# A minibinder against a Chloroflexota nitroreductase

The target is a nitroreductase from unclassified Chloroflexota.

Target sequence: MKDSPRFPFILWRAISRLNRWMLSRYGSKSKAANKVLVLTTIGRKSGQPRSTPLQYEEVEGVYYVASARGTKADWYRNLVACPKVNVQVGDKHFSAVANPITDSGQIADFLELRLMRHPRFMSAMLRLEGLPPRYSRIDLEKFAERLAVVALPQECN

Starting binder: MSSEEIVSIAKRILLSWFRAAFSGEGGPFDTEEAIKYLKKALNDHPEKLDEDFKEAIEFVLSQLE

Modelled complex:
């Protein structure tokens, strides 16, 4: 079931534009610029590039992004249709063949990685999303069913 | 405006930011208003926040400022 935030949807578009503006203005030297990547997918209807700022985790050179809307996000549907994407992280620009991860166990593993790296922030967010304070791994996997994760390994050229 | 209302608004801002940043969707937004309520909750009503929410507010402020 869709749990839209009560704060106007307008909030999200300002945040998204701000993240893009910060990346374009400050590059890799800014603390804020290093907290998101810009994913460029090909619009499945328009055929035109579409850029989306996303929070990421990096594990051994592979970048991971997630969708809180699961498979319904436009950028996710675009990369399913055309998996070759471009990624900007700070000063780095690379292409990747996007690897979608929809298994809830693997997505729960990703959430546990985020909890390990950002324990208080992620704990607060999971509580706001409705998980009980002493959620089980099964509870986490059930929440993970709402999400999707995409691996973005740097492609060798 | 009561302390409970301010904290409730701040928590709604946190959740909205988390979902927005996580899904890459967005729209026009009064960033100054969001910063205002996050700071009011953190600075004026810290006793209503546990450490997890304090850190979450600080993190989101670092993203908006």

Every structure and binding outcome here comes from computation, not from experiment.

## The first helix and the loop after it

The first variant is P28->K, at a binder loop proline that rests on target I10 and R13 and shares a backbone hydrogen bond with target L11. In silico it looks like a wash, so the starting design remains the parent. The pose shifts and the lysine finds no lasting partner, suggesting that the proline's contacts are dispensable.

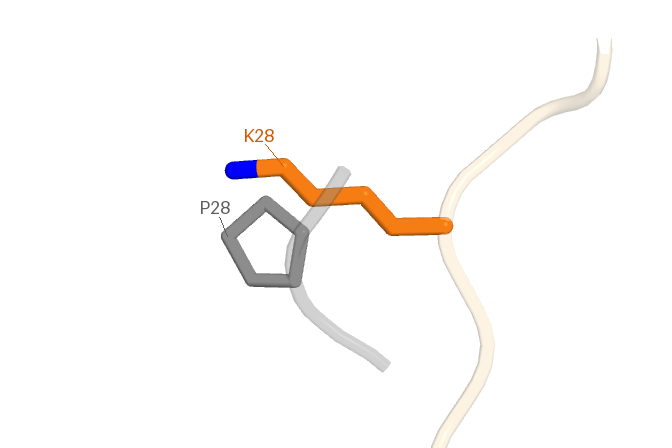
P28->K with the old binder laid onto the new pose, old side chain gray and new orange; target residues, blue elsewhere, are too distant to appear. Here and below, any dashes link polar atoms that lie close in one sampled model; the text follows the consensus of the predictions, so the two can differ.

S16->V replaces a first-helix serine that grazes target L11. The modelled complex is likely no different from the parent's, and the serine stays. Valine settles against target I15, but this small hydrophobic contact seems to add little.

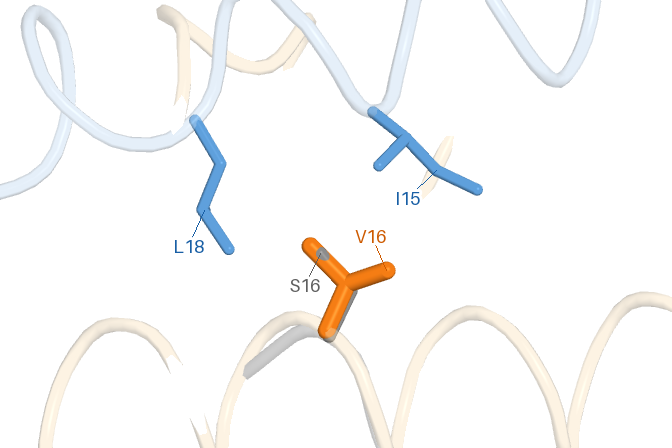
S16->V near target I15 and L18, with the old binder laid onto the new pose.

R19->H removes a first-helix salt bridge to target E129. It yields a binder predicted to be tighter, which becomes the parent. Histidine hydrogen-bonds to E129 and reaches target A68, while binder E25 picks up target A73. The added packing may outweigh the lost charge pair in this setting.

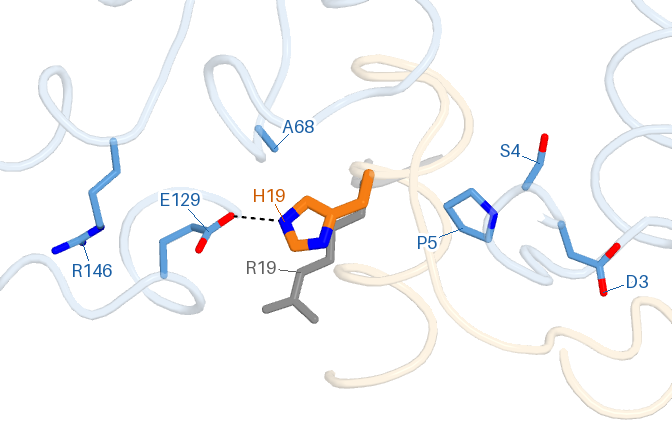
R19->H with target residues including A68, E129 and R146.

## The paired helices and target R114 to E129

A20->R, A21->I, E51->V and F53->L come together. In the first helix, A20 brushes target W12, I15 and P53, and A21 shares a backbone hydrogen bond with target Q55. In the third, E51 grazes target R120, and F53 lies across target A124, R127 and L128. Computationally this looks like a large downgrade, and it is dropped.

The pose shifts, binder R20 and V51 make no stable contact, L53 keeps only target L128, and binder D52 loses its hydrogen bond to target S123. Losing the aromatic ring is a plausible cost, though no replacement is isolated.

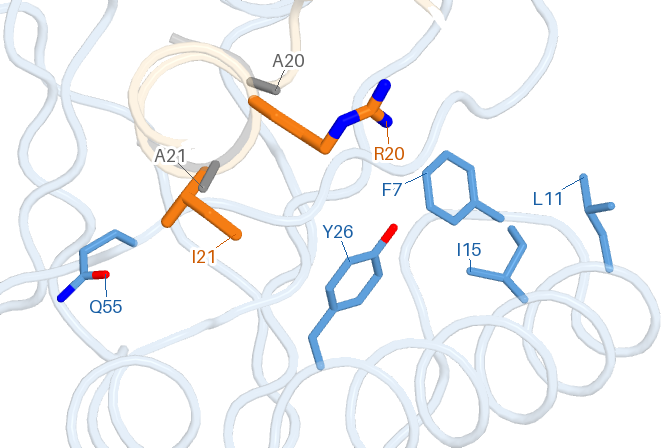
A20->R and A21->I with target F7, L11, I15, Y26 and Q55.

D52->Y replaces a third-helix aspartate that leans on target R120, hydrogen-bonds to S123 and forms a salt bridge with R127. The predicted complex is about as tight as the parent's, so aspartate stays. Tyrosine lies against those same target residues, perhaps making up in buried surface what it loses in polar bonds.

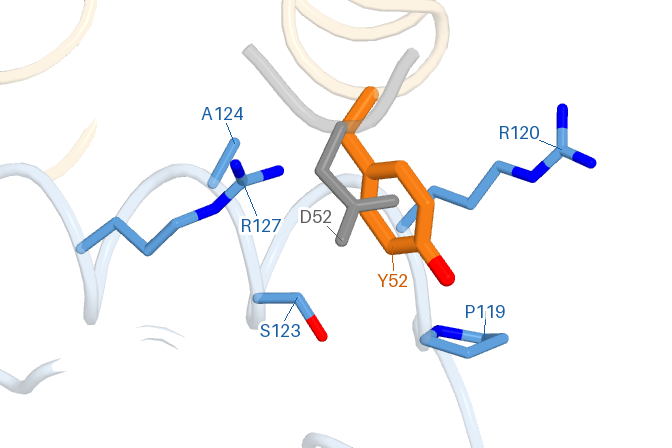
D52->Y with target P119, R120, S123, A124 and R127.

F22->Y adds a hydroxyl to a first-helix ring nestled among target Q55, R114 and F121. The result is a tighter binder in the model, and the new parent. The ring keeps the same neighbours, so the contacts do not explain the gain, although a hydroxyl could suit a site edged by glutamine and arginine.

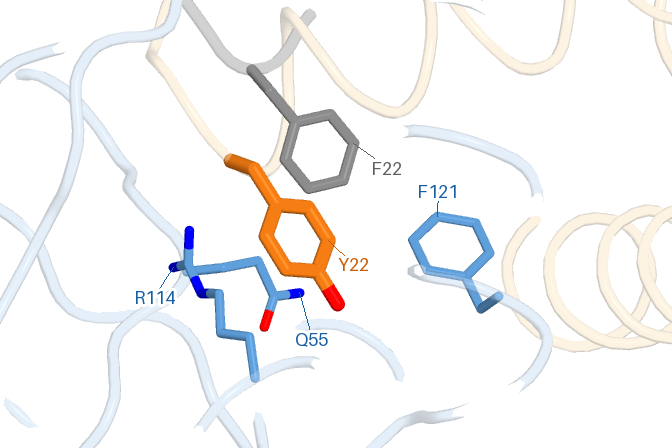
F22->Y with target Q55, R114 and F121.

The next variant combines A20->R, F29->W, E55->K and F59->L. Binder A20 and F29 skim target P53 and A14 respectively, E55 pairs with target R120, and F59 rests on target F121. The calculation shows a severe downgrade, and the parent stands. No reliable pose emerges. Lysine facing R120 could be repulsive, but the other replacements may matter as much.

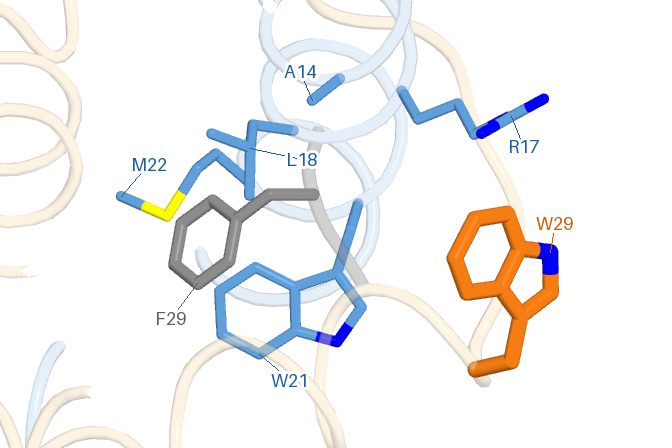
F29->W laid onto the earlier pose, with target A14, R17, L18, W21 and M22.

A21->F, Y22->A, P28->I and V60->E follow. Binder A21 bonds to the target Q55 backbone, Y22 fills the site beside it, P28 now has no regular partner, and V60 grazes target F121. This complex is predicted to be far looser, and the variant is set aside. Its placement is uncertain, so emptying the tyrosine's site is only one candidate cause.

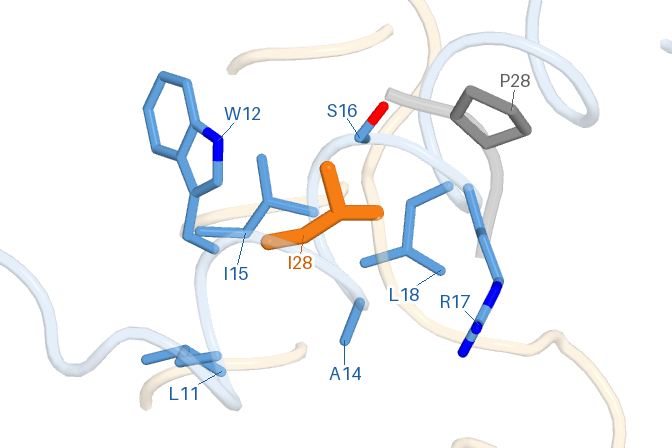
P28->I laid onto the earlier pose, with target residues including L11, W12 and I15.

## Around binder position 23 and the loop

L15->I, S23->N, D30->L and E51->W are made together. Binder L15 sits on target L128 and E129, while S23 fits against target S67 and A68, hydrogen-bonding to the A68 backbone and, through its own backbone, to target W75. Binder D30 has no lasting partner, and E51 brushes target R120. The set yields a far weaker predicted binder and is not kept. Without a trustworthy pose, crowding at position 23 remains a guess.

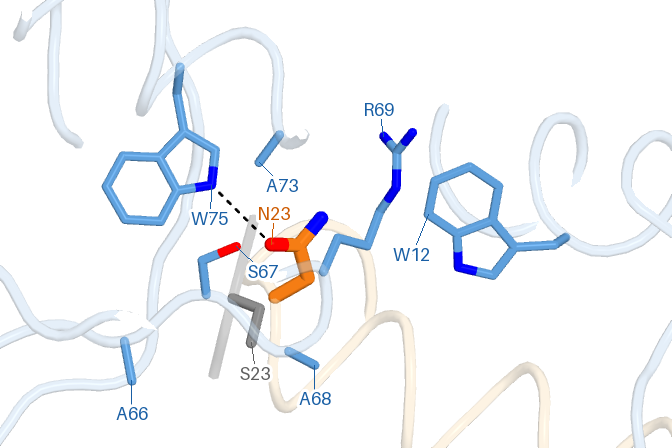
S23->N with target residues including S67, A68 and W75.

G27->V replaces a loop glycine that makes no persistent target contact. In silico it looks like a large downgrade, and the parent is unchanged. Valine finds no partner either, but the pose shifts: binder Y22 leaves target F121, and S23 loses its packing against target S67 and A68. A branched residue may restrict this version of the loop, with effects that reach the helix.

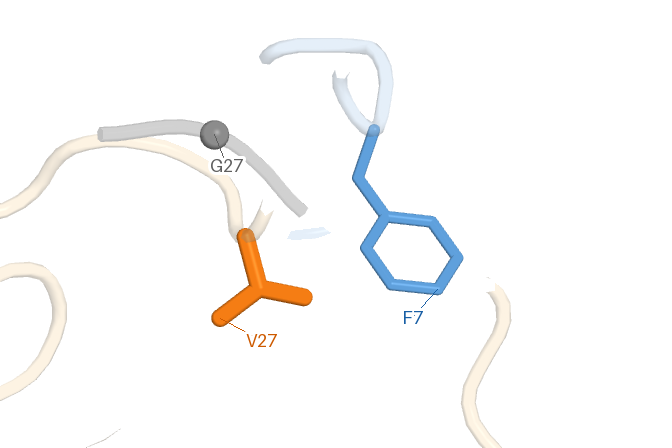
G27->V near target F7, with the old binder laid onto the new pose.

T31->I alters a second-helix threonine with no regular target partner. The computed complex is likely no tighter or looser, so threonine stays. Isoleucine only grazes target R17, and new contacts from binder R12 to target F7 and from binder P28 to target L11 and W12 apparently count for little.

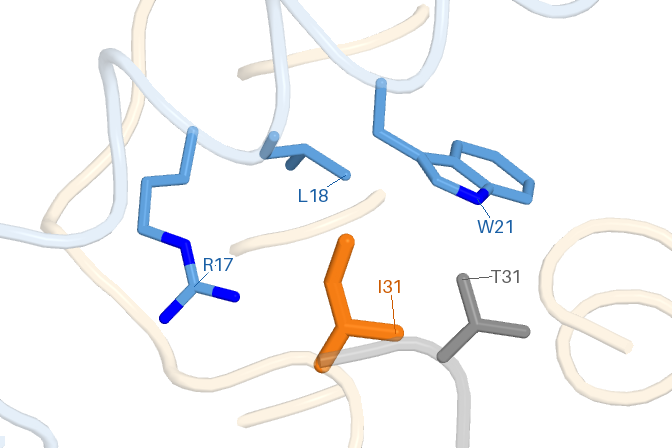
T31->I with target R17, L18 and W21.

S23->L changes only the serine held by target S67, A68 and W75. It yields a binder expected to be looser, and is dropped. Leucine touches target A68 and L147 and makes a backbone hydrogen bond with A68, but binder A21 and Y22 lose their hold on target Q55. The larger side chain probably unseats the end of the helix.

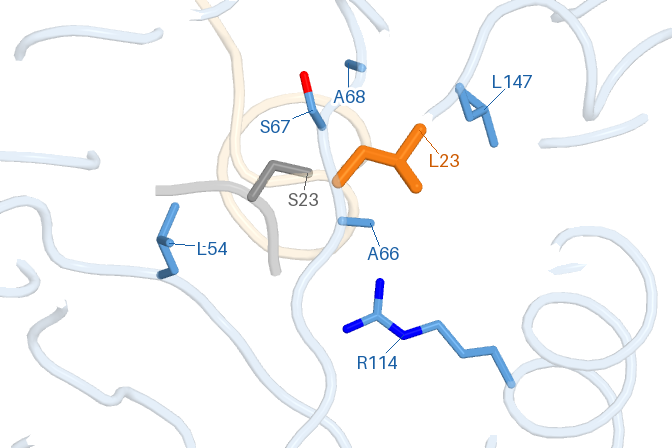
S23->L with target L54, A66, S67, A68, R114 and L147.

P28->D puts an acid in place of the loop proline, which has no stable contact in this parent. By computation it is a wash, and is not carried forward. Aspartate merely skims target P8, F9 and L11, none of which offers a complementary charge.

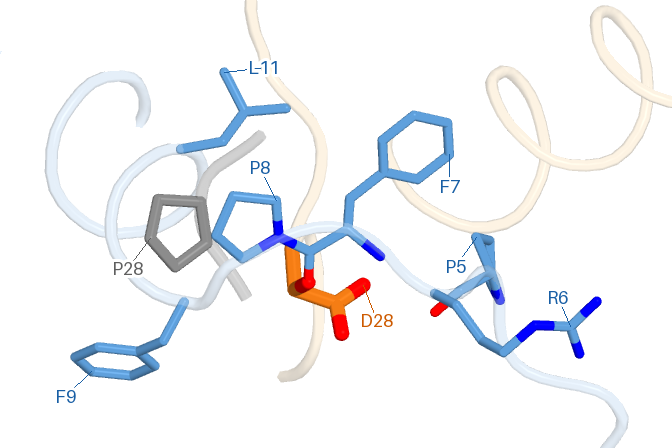
P28->D near target residues including P8, F9 and L11, with the old binder laid onto the new pose.

A20->E, G24->K, D52->H and L64->M form the next variant. Binder A20 grazes target P53, G24 lightly meets target T52 to L54 and W75, D52 engages target R120, S123 and R127, and L64 has no steady partner. The modelled complex is likely far looser, so the parent stays. No dependable pose is found. Since position 52 tolerates tyrosine, the long charged side chains at 20 and 24 are reasonable suspects, though neither is tested alone.

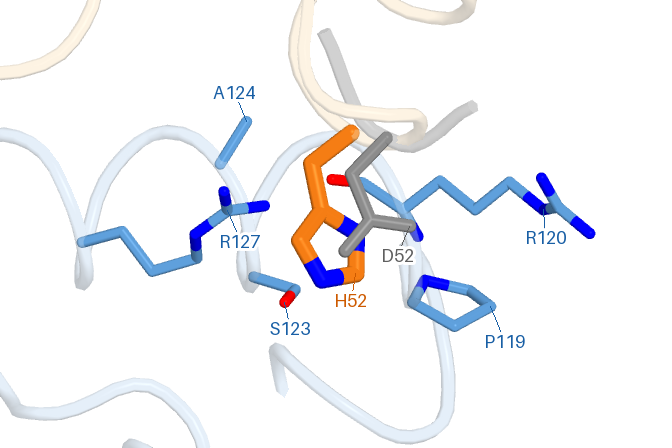
D52->H laid onto the earlier pose, with target residues including R120, S123 and R127.

P28->K is now applied to the parent carrying H19 and Y22, where the proline holds nothing consistently. It yields a tighter predicted binder and becomes the parent. The pose shifts, yet lysine gains no stable contact to explain the result. The same replacement is neutral in the starting design, so its effect seems to depend on the surrounding sequence.

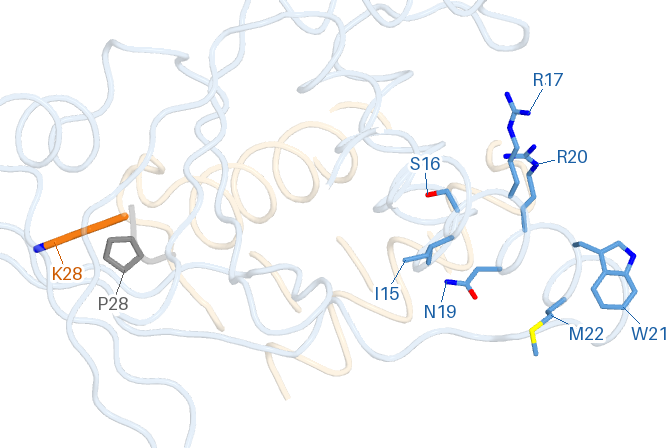
P28->K with target residues including I15, R17 and W21.

## The helical face and its edges

S23->V, E51->D, F53->V and Q63->T come as a set. Binder S23 holds target S67, A68 and W75, E51 brushes target R120, F53 covers target A124, R127 and L128, and Q63 hydrogen-bonds to target N34. In silico this is a steep downgrade, and it is discarded. The binder cannot be placed with confidence. Valine may fit poorly at 23 and cover too little at 53, but the effects cannot be separated.

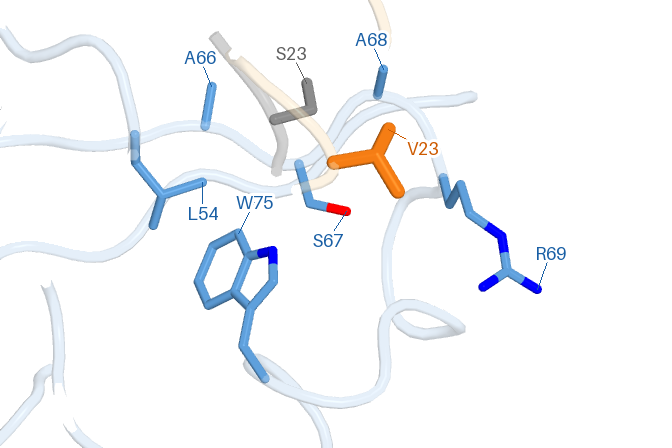
S23->V with target L54, A66, S67, A68, R69 and W75.

Next come H19->R, G26->D, G27->V and F59->E. Binder H19 hydrogen-bonds to target E129, neither glycine has a lasting partner, and F59 lies against target N34 and F121. The predicted complex is likely tighter, and this variant becomes the parent.

Binder R19 restores the salt bridge to target E129, which binder F18 now also touches. Binder E59 still meets F121, and E51 gains a salt bridge with target R120. These charge pairs may help, but no single replacement can take the credit. Histidine outranks arginine at 19 in an earlier parent, and G27->V alone is very costly in another, so context appears decisive.

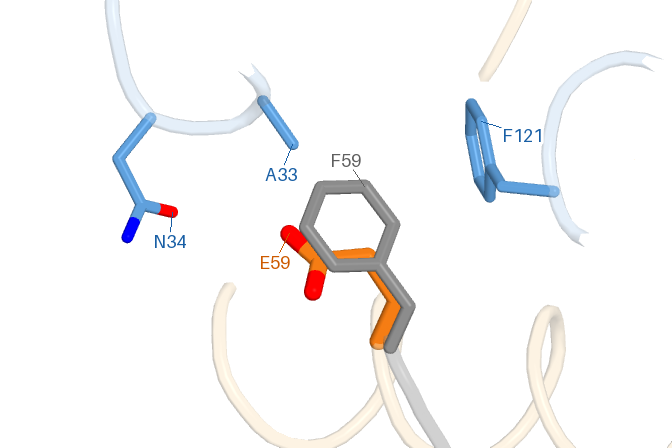
F59->E with target A33, N34 and F121.

E59->Y puts a ring back where the glutamate rests on target F121. It yields a binder computed to be equivalent to the parent, which is retained. Tyrosine also lies against F121, suggesting that this contact does not require an aromatic residue.

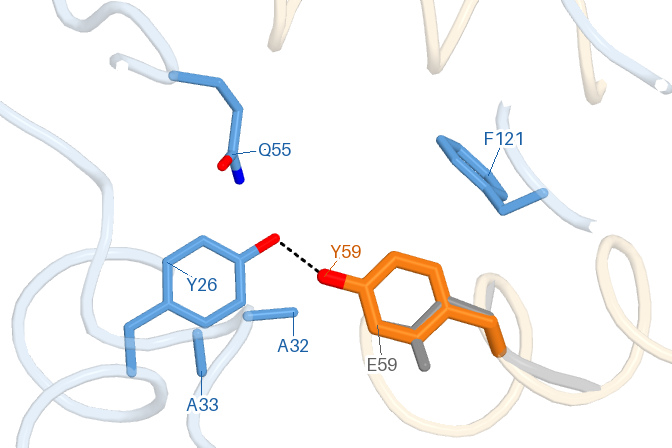
E59->Y near target residues including A33, Q55 and F121, with the old binder laid onto the new pose.

## The interface as a whole

The best design carries F22->Y, G26->D, G27->V, P28->K and F59->E, with arginine back at 19. It is predicted to bind far better than the starting design, with a confidently modelled interface.

Final binder: MSSEEIVSIAKRILLSWFRAAYSGEDVKFDTEEAIKYLKKALNDHPEKLDEDFKEAIEEVLSQLE

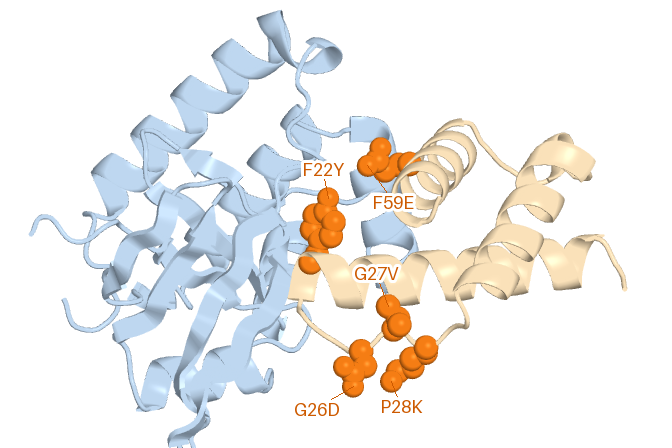
The whole final complex, target pale blue and binder pale orange, with side chains that differ from the start as orange spheres.

The predictions favor a hydrophobic face, made of binder L14, L15, F18, F53 and A56, against the target helix bearing F121, M125 and L128. Complementary charges surround it: binder R19 pairs with target E129, and binder D50, E51 and D52 with target R120 or R127. Much of this rests on modelled contacts alone, and histidine at 19 and tyrosine at 52 also serve.

Single replacements favor tyrosine over phenylalanine at binder 22, among target Q55, R114 and F121, and a small, hydrogen-bonding serine over leucine at 23, beside target A68. Binder position 59 accepts a ring or an acid.

The predictions argue against bulk at 23 and, less firmly because the replacements come in groups, against enlarging binder 20, 21 or 24 or shrinking the rings at 22 and 53. Binder loop positions 26 to 28 end with no stable target contact, yet changes there can move the pose and the predicted affinity, so they are best judged afresh in each parent.